# Side-chain choices in a minibinder against a bS18 acetyltransferase

The target is the [ribosomal protein bS18]-alanine N-acetyltransferase of Thermodesulfobacteriota.

Target sequence: MTVDDMEEVLSIERDSFPAPWSEGMFLQELYSTMSCNLVAKIEEKEGKKIAGYMNFWIAAGEAHLHNIAVRKDLRRTGVASKLVTEMIRLSCAKGAVWATLEVRRSNEGARNLYEKLGFVVRGIRPLYYSDPREDALIMWACLEECLKKIPHE

Starting binder sequence: RPRVERVRFSVPPEDLTTRALRKAVGNRIYRELRRRFGGLSLSDALRQLIQAIDRGEPEIVIDVTSHEPLQ

Co-folded model of the target and the binder:
Amino acid sequence: MTVDDMEEVLSIERDSFPAPWSEGMFLQELYSTMSCNLVAKIEEKEGKKIAGYMNFWIAAGEAHLHNIAVRKDLRRTGVASKLVTEMIRLSCAKGAVWATLEVRRSNEGARNLYEKLGFVVRGIRPLYYSDPREDALIMWACLEECLKKIPHE
Amino acid sequence: RPRVERVRFSVPPEDLTTRALRKAVGNRIYRELRRRFGGLSLSDALRQLIQAIDRGEPEIVIDVTSHEPLQ
């Protein structure tokens, strides 16, 4: 992810979340010490376009996924799975052992995706999300076990 | 009820002058937070830590909020 991606990233962010990150928040993330920032691109008639993006941190052997979105028209096409898979691979290559994330309790689609990749619910943050107010499920995965589920290419 | 514990770390200002040094400080402090707070979700604590090291703050203050585990 670079500053040149910001227009497309912000468009997807605003379409995906009721309380979207600002441009300033994305820029802070791009330059943050511990951040890893990915985009997934697809070839379209107008050239390469952003299909989705993610932001995560790696600290002391733990990967923390804290933002992910996929363009609405592409959500059933495996883009999120590819992004999470790349986070798993990169985090392992950088020596991480665990990954963790928060997800809305009601977001069954995202929860099913994460469970399929090896994440397990281990806790709850009550009323963590504010718009609408909703609990967050805290999910964890052992990255080495996740890699066993990812086909070699 | 959430319980908040405030934890303080002092680091030499020279340890925050480059990205590599800030990353080393961040990893060291986060490892200590994990050791101290075990199975807690530390995502908010990590956010506070990253913001402090990115600003070059040699006096790092982290509020750790405990929540009841789902299990």

Every structure and outcome here is a computed prediction, and none has been measured.

## Helix 2 near target Thr33 and Met34

The first variant is Lys23Val, in the binder's second helix, where lysine only grazes target Thr33 and Met34. If this mutation is made, predicted binding stays about level. Valine makes the same marginal contact, suggesting that a hydrophobic group has little to grip here. The starting design remains the incumbent.

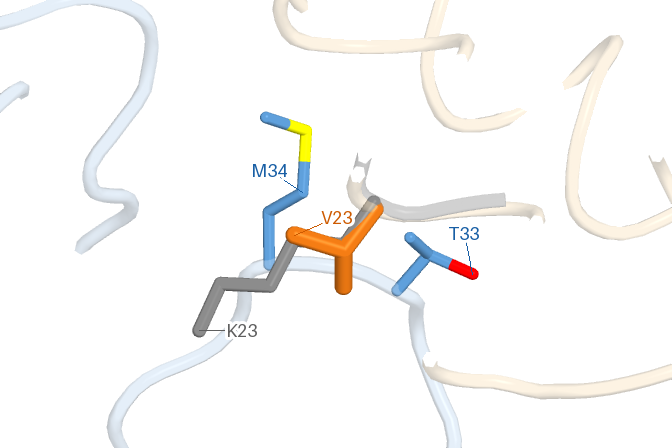
Lys23Val beside Thr33 and Met34, with the old side chain gray, the new one orange and target residues blue. Here and below, any dashes link polar atoms that lie close in one sampled model; the text follows the consensus of the predictions, so the two can differ.

Lys23Glu reverses the charge at that lightly touching position. Predicted binding after this mutation is stronger, and the variant becomes the incumbent. Glutamate itself still only brushes Thr33 and Met34. Elsewhere, binder Asn27 meets target Met34 and binder Arg31 meets target Ala60, while binder Arg19 loses its contacts with target Thr33 and binder Asp44 its salt bridge to target Arg125. The benefit may be indirect, perhaps a small repositioning of this positively charged helix.

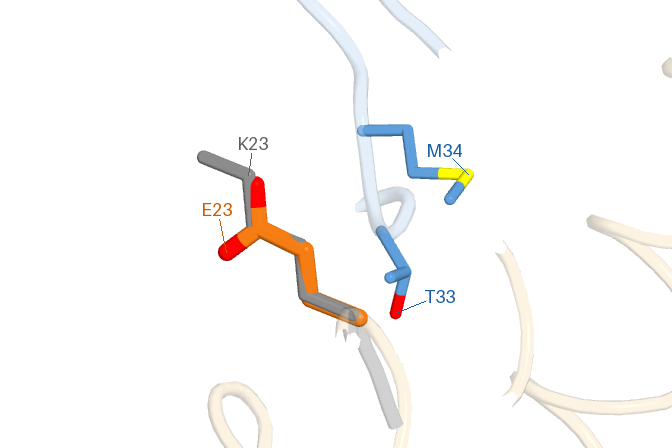
Lys23Glu beside target Thr33 and Met34.

## Helix 3 and the loop before it

Arg55Ala shortens a helix 3 side chain that has no lasting contact with the target. The variant is predicted to perform much like the incumbent and is not kept. Alanine also stays clear of the target, and although binder Arg31 leaves target Ala60, position 55 appears to contribute little.

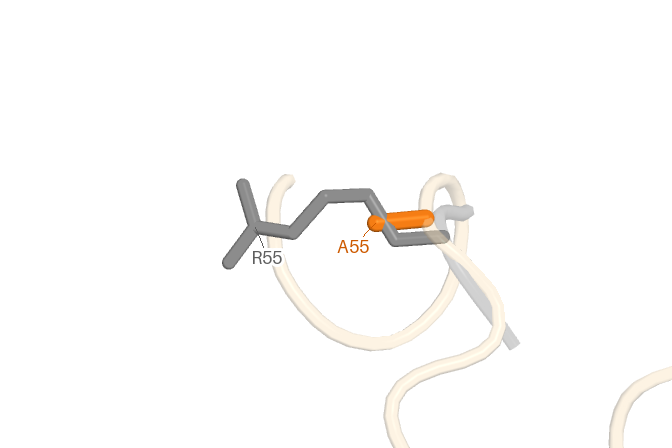
Arg55Ala, with no target residue near enough to draw.

Asp44Tyr puts an aromatic ring in helix 3, where the incumbent's aspartate hydrogen-bonds to target Tyr128. With this mutation, modelled binding goes down, so it is dropped. Tyrosine finds no stable partner, apparently giving up the hydrogen bond for nothing in return.

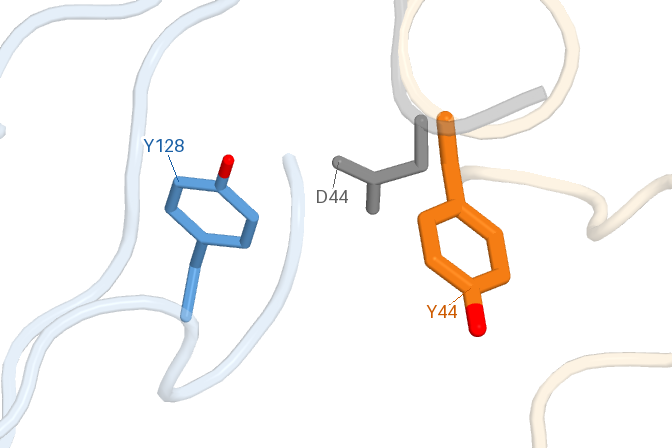
Asp44Tyr near target Tyr128.

Asp44Leu replaces the same hydrogen-bonding aspartate with a branched aliphatic group. Binding is predicted to be stronger, and the mutation joins Lys23Glu in the incumbent. Leucine rests against target Arg125 and Tyr128, though binder Ser41 loses a hydrogen bond to target Glu102. An arginine's carbon stem and a tyrosine's ring both offer nonpolar surface, which leucine probably fits better than the larger, stiffer tyrosine did.

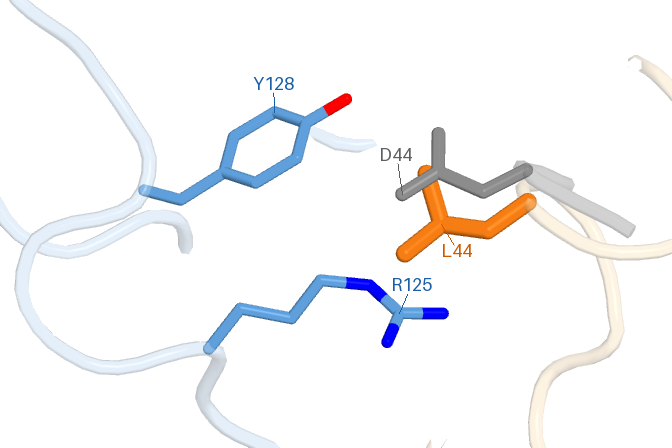
Asp44Leu with target Arg125 and Tyr128.

Arg47Lys keeps the positive charge of a helix 3 residue lying against target Trp57. In the prediction, this variant falls far below the incumbent and is discarded. Lysine still touches Trp57 and adds a hydrogen bond to target Tyr128, but binder Ser41 and His67 lose contacts with target Arg125, among other shifts. Arginine's flat guanidinium group may seat against the tryptophan in a way that lysine cannot copy.

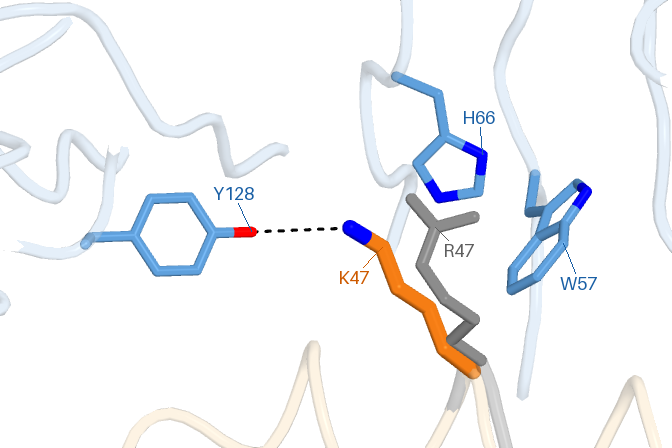
Arg47Lys with target Trp57, His66 and Tyr128.

Ser43Thr adds a methyl group to a helix 3 serine that hydrogen-bonds to target Glu102 and Arg125. When it is added, predicted binding goes up, and this variant becomes the incumbent. Threonine bonds to target His64 instead, and binder Tyr30 now also leans against that histidine. The branch may orient the hydroxyl so that the region around His64 fits more snugly.

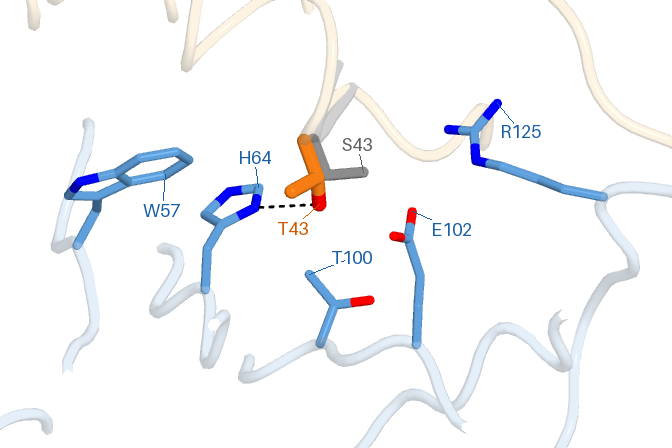
Ser43Thr among target Trp57, His64, Thr100, Glu102 and Arg125.

Ser41Trp enlarges a residue in the loop before helix 3. The serine touches target Ile138 and hydrogen-bonds to target Arg125 through both backbone and side chain. Computed binding after the mutation is far weaker, so serine stays. Tryptophan keeps the Ile138 contact but loses the bonds to Arg125, and binder Tyr30 parts from target Ala60 and His64. Its bulk probably displaces the loop, at a cost that new contacts from binder Arg34 and Leu40 do not repay.

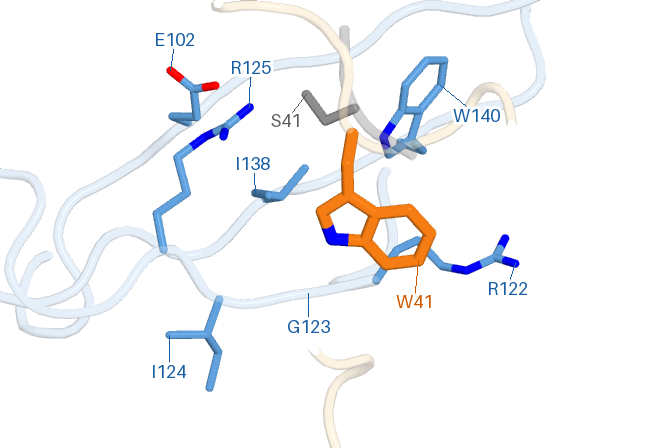
Ser41Trp near target Arg125, Ile138 and Trp140.

## Around target Ser32 and Thr33

Asp54His alters a helix 3 aspartate that nestles against target Ser32 and Thr33, hydrogen-bonding to both and to the Thr33 backbone. The variant is predicted to underperform the incumbent by a wide margin and is set aside. Its placement on the target is too uncertain for new contacts to be read. A compact carboxylate plausibly gathers these hydroxyl and backbone groups as an imidazole ring cannot.

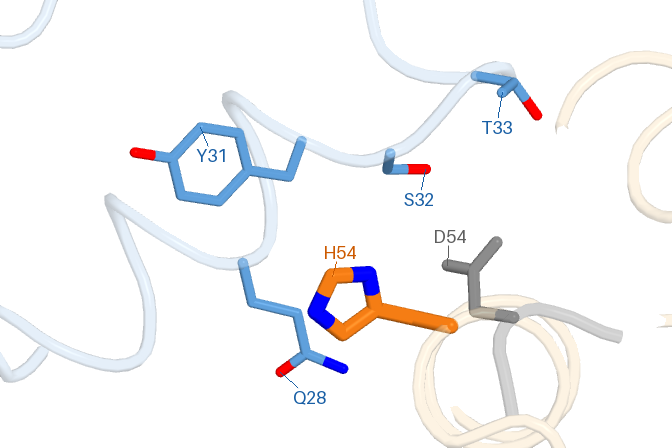
Asp54His near target Gln28, Tyr31, Ser32 and Thr33.

Arg19Lys changes a helix 2 arginine that hydrogen-bonds to the backbone of target Tyr31 and Ser32. If lysine is substituted, predicted binding holds roughly steady, and the incumbent stands. Lysine merely skims target Ser32 and Thr33, while the backbone of binder Thr65 gains a hydrogen bond to target Arg125. The arginine's bonds may be worth little, perhaps because water can replace them.

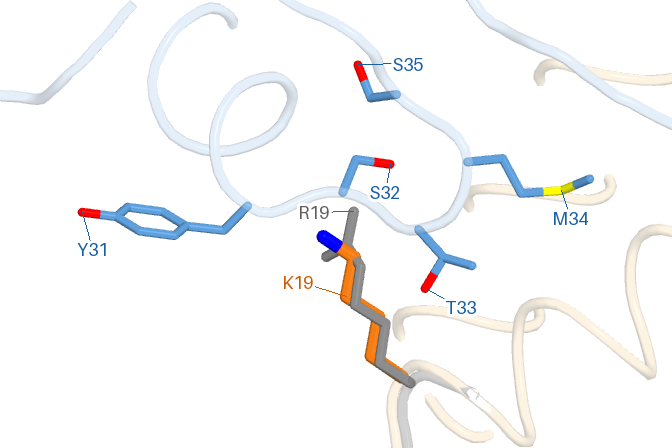
Arg19Lys beside target residues Tyr31 to Ser35.

Arg19Leu removes the charge altogether from this partner of the Tyr31 and Ser32 backbone. Expected binding is about the same, and the mutation is not adopted. Leucine makes only glancing contact with target Thr33. Binder Arg22, Ser41 and Asp54 give up contacts, while the backbones of binder Thr65 and Ser66 bond to target Arg125. A positive charge seems unnecessary at position 19.

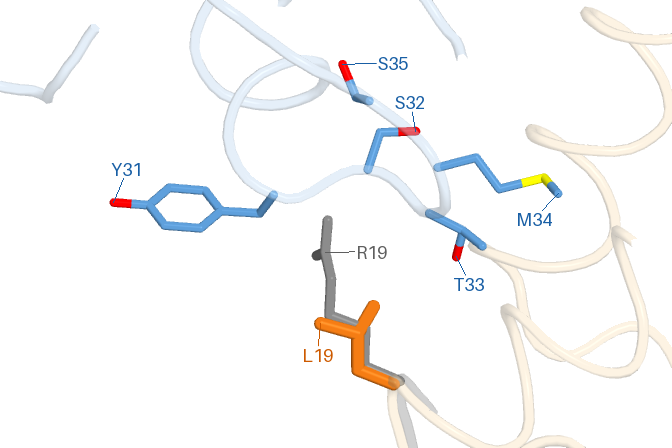
Arg19Leu beside target residues Tyr31 to Ser35.

## The target's strands and flanking loops

Leu46Gln makes a helix 3 residue polar where it sits against target Trp57, Ala59 and His64. The modelled variant performs far worse than the incumbent and is rejected. No reliable binding arrangement emerges, but a likely explanation is the cost of burying an amide against a largely nonpolar patch.

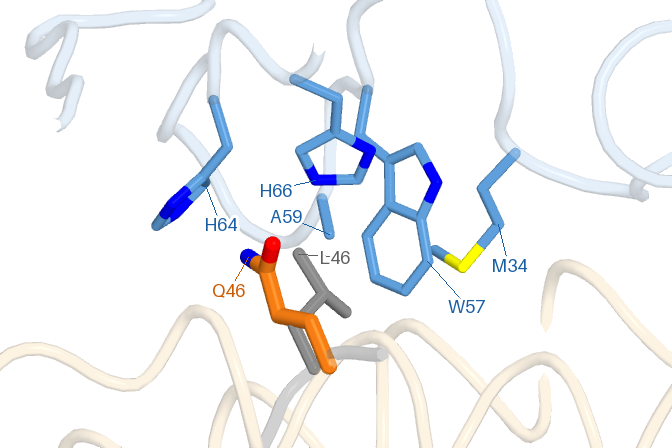
Leu46Gln with target Met34, Trp57, Ala59, His64 and His66.

Leu46Phe offers the same three target residues a larger hydrophobic group. With phenylalanine here, predicted binding drops sharply, and leucine is retained. The ring reaches target Trp57 and His64 but not Ala59, and binder Tyr30 no longer rests against His64. The site appears to select for shape as well as nonpolar character.

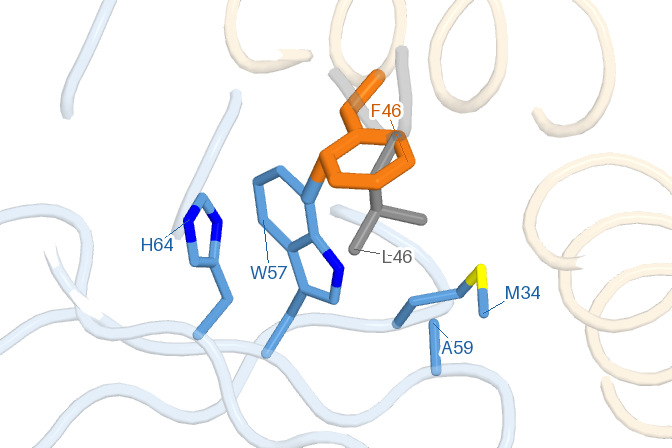
Leu46Phe with target Met34, Trp57, Ala59 and His64.

Leu44Ser trims the incumbent's leucine, which lies against target Arg125 and Tyr128, to a small polar group. Predicted binding is much weaker, so leucine stays. Serine scarcely reaches Arg125 and misses Tyr128. Binder Thr43 gains contact with target Glu102, but several helix 2 contacts lapse. Together with the aspartate and tyrosine results, this points to a need for medium-sized nonpolar bulk.

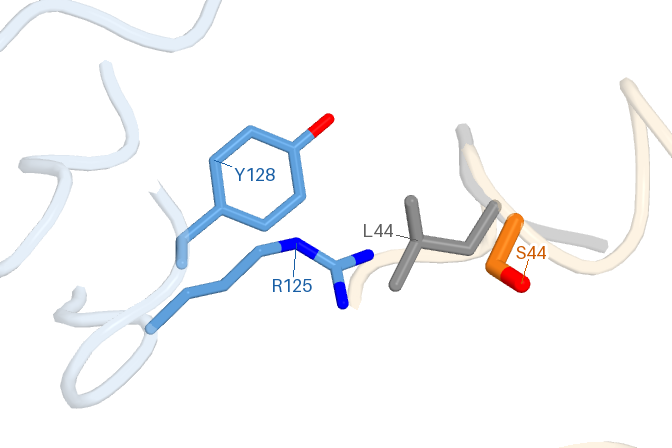
Leu44Ser with target Arg125 and Tyr128.

Arg34Met substitutes a long neutral side chain for the helix 2 arginine that forms a salt bridge with target Glu62. This variant is predicted to trail the incumbent badly and is not kept. The binder cannot be placed with confidence, so its new contacts are unknown. Methionine cannot pair with a carboxylate, which suggests that the salt bridge helps anchor the helix.

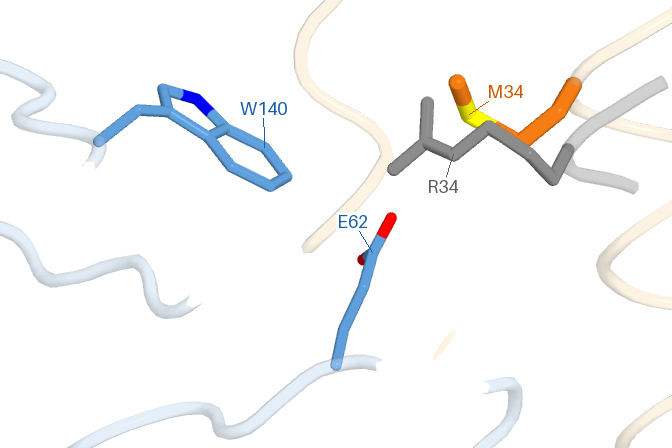
Arg34Met near target Glu62 and Trp140.

Arg19Tyr brings an aromatic ring to the position whose arginine bonds to the backbone of target Tyr31 and Ser32. If this mutation is made, computed binding hardly moves, and the incumbent is unchanged. Tyrosine lies against target Thr33 and hydrogen-bonds to the backbone of target Met34, while binder Tyr30, Ser41 and Asp54 shed contacts. As with lysine and leucine, the position seems able to exchange contacts with little net effect.

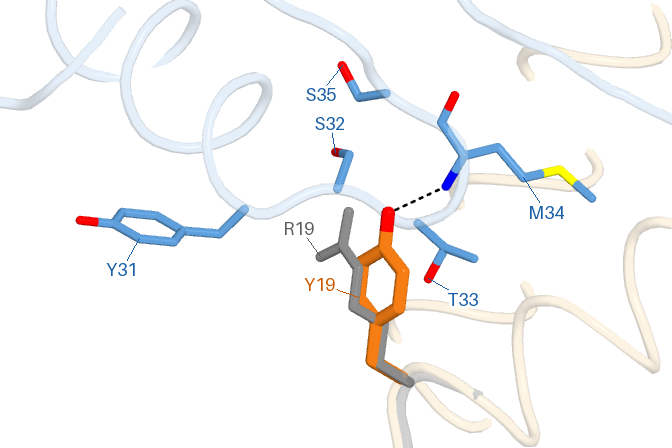
Arg19Tyr beside target residues Tyr31 to Ser35.

Leu46Ile moves the branch point of the side chain that meets target Trp57, Ala59 and His64. Predicted binding after this mutation is weaker, and it is not adopted. Isoleucine touches the same residues, but binder Thr43 loses its hydrogen bond to His64 and settles against target Glu102. Branching closer to the backbone may nudge the helix enough to disturb that nearby bond.

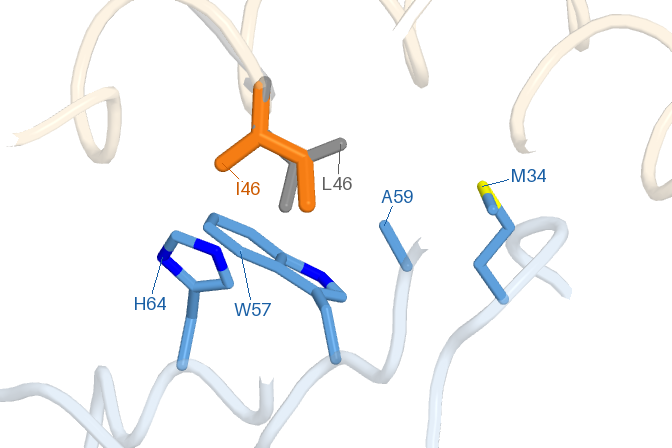
Leu46Ile with target Met34, Trp57, Ala59 and His64.

## What the target asks of a binder

The best design is Lys23Glu + Ser43Thr + Asp44Leu. It is predicted to bind far better than the starting design, with a confidently modelled interface.

Final binder sequence: RPRVERVRFSVPPEDLTTRALREAVGNRIYRELRRRFGGLSLTLALRQLIQAIDRGEPEIVIDVTSHEPLQ

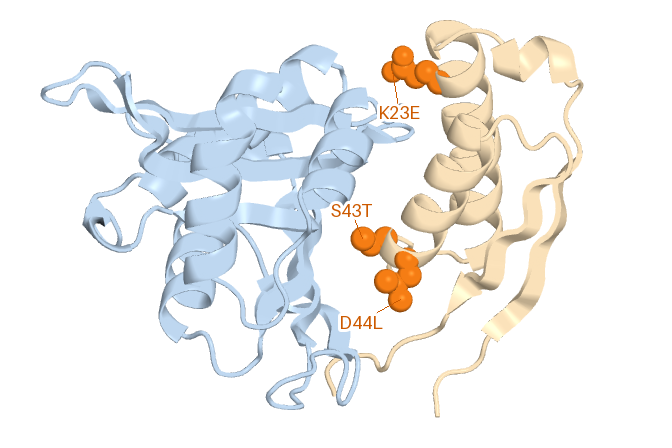
The final complex, with the target pale blue, the binder pale orange and the side chains that differ from the start as orange spheres.

The predictions favor closely fitted side chains along binder helix 3. Leu46 suits the target's Trp57, Ala59 and His64 patch better than a polar, aromatic or differently branched residue. Leu44 covers target Arg125 and Tyr128, and Arg47 is preferred to lysine against target Trp57.

Around that core, they favor specific polar partners: binder Thr43 for target His64, a small Ser41 for target Arg125, Asp54 for target Ser32 and Thr33, and Arg34 for target Glu62. Binder Tyr30, Ile50, His67, Glu68 and Leu70 also make modelled contacts, but their importance is untested. Glutamate is favored at binder position 23, probably indirectly, while positions 19 and 55 tolerate the replacements tried.

The changes to avoid, by these predictions, are added bulk at binder positions 41 and 46, a polar or oversized group at 44, and loss of the charge at 34 or 54. Even a conservative swap can be costly where the fit is close.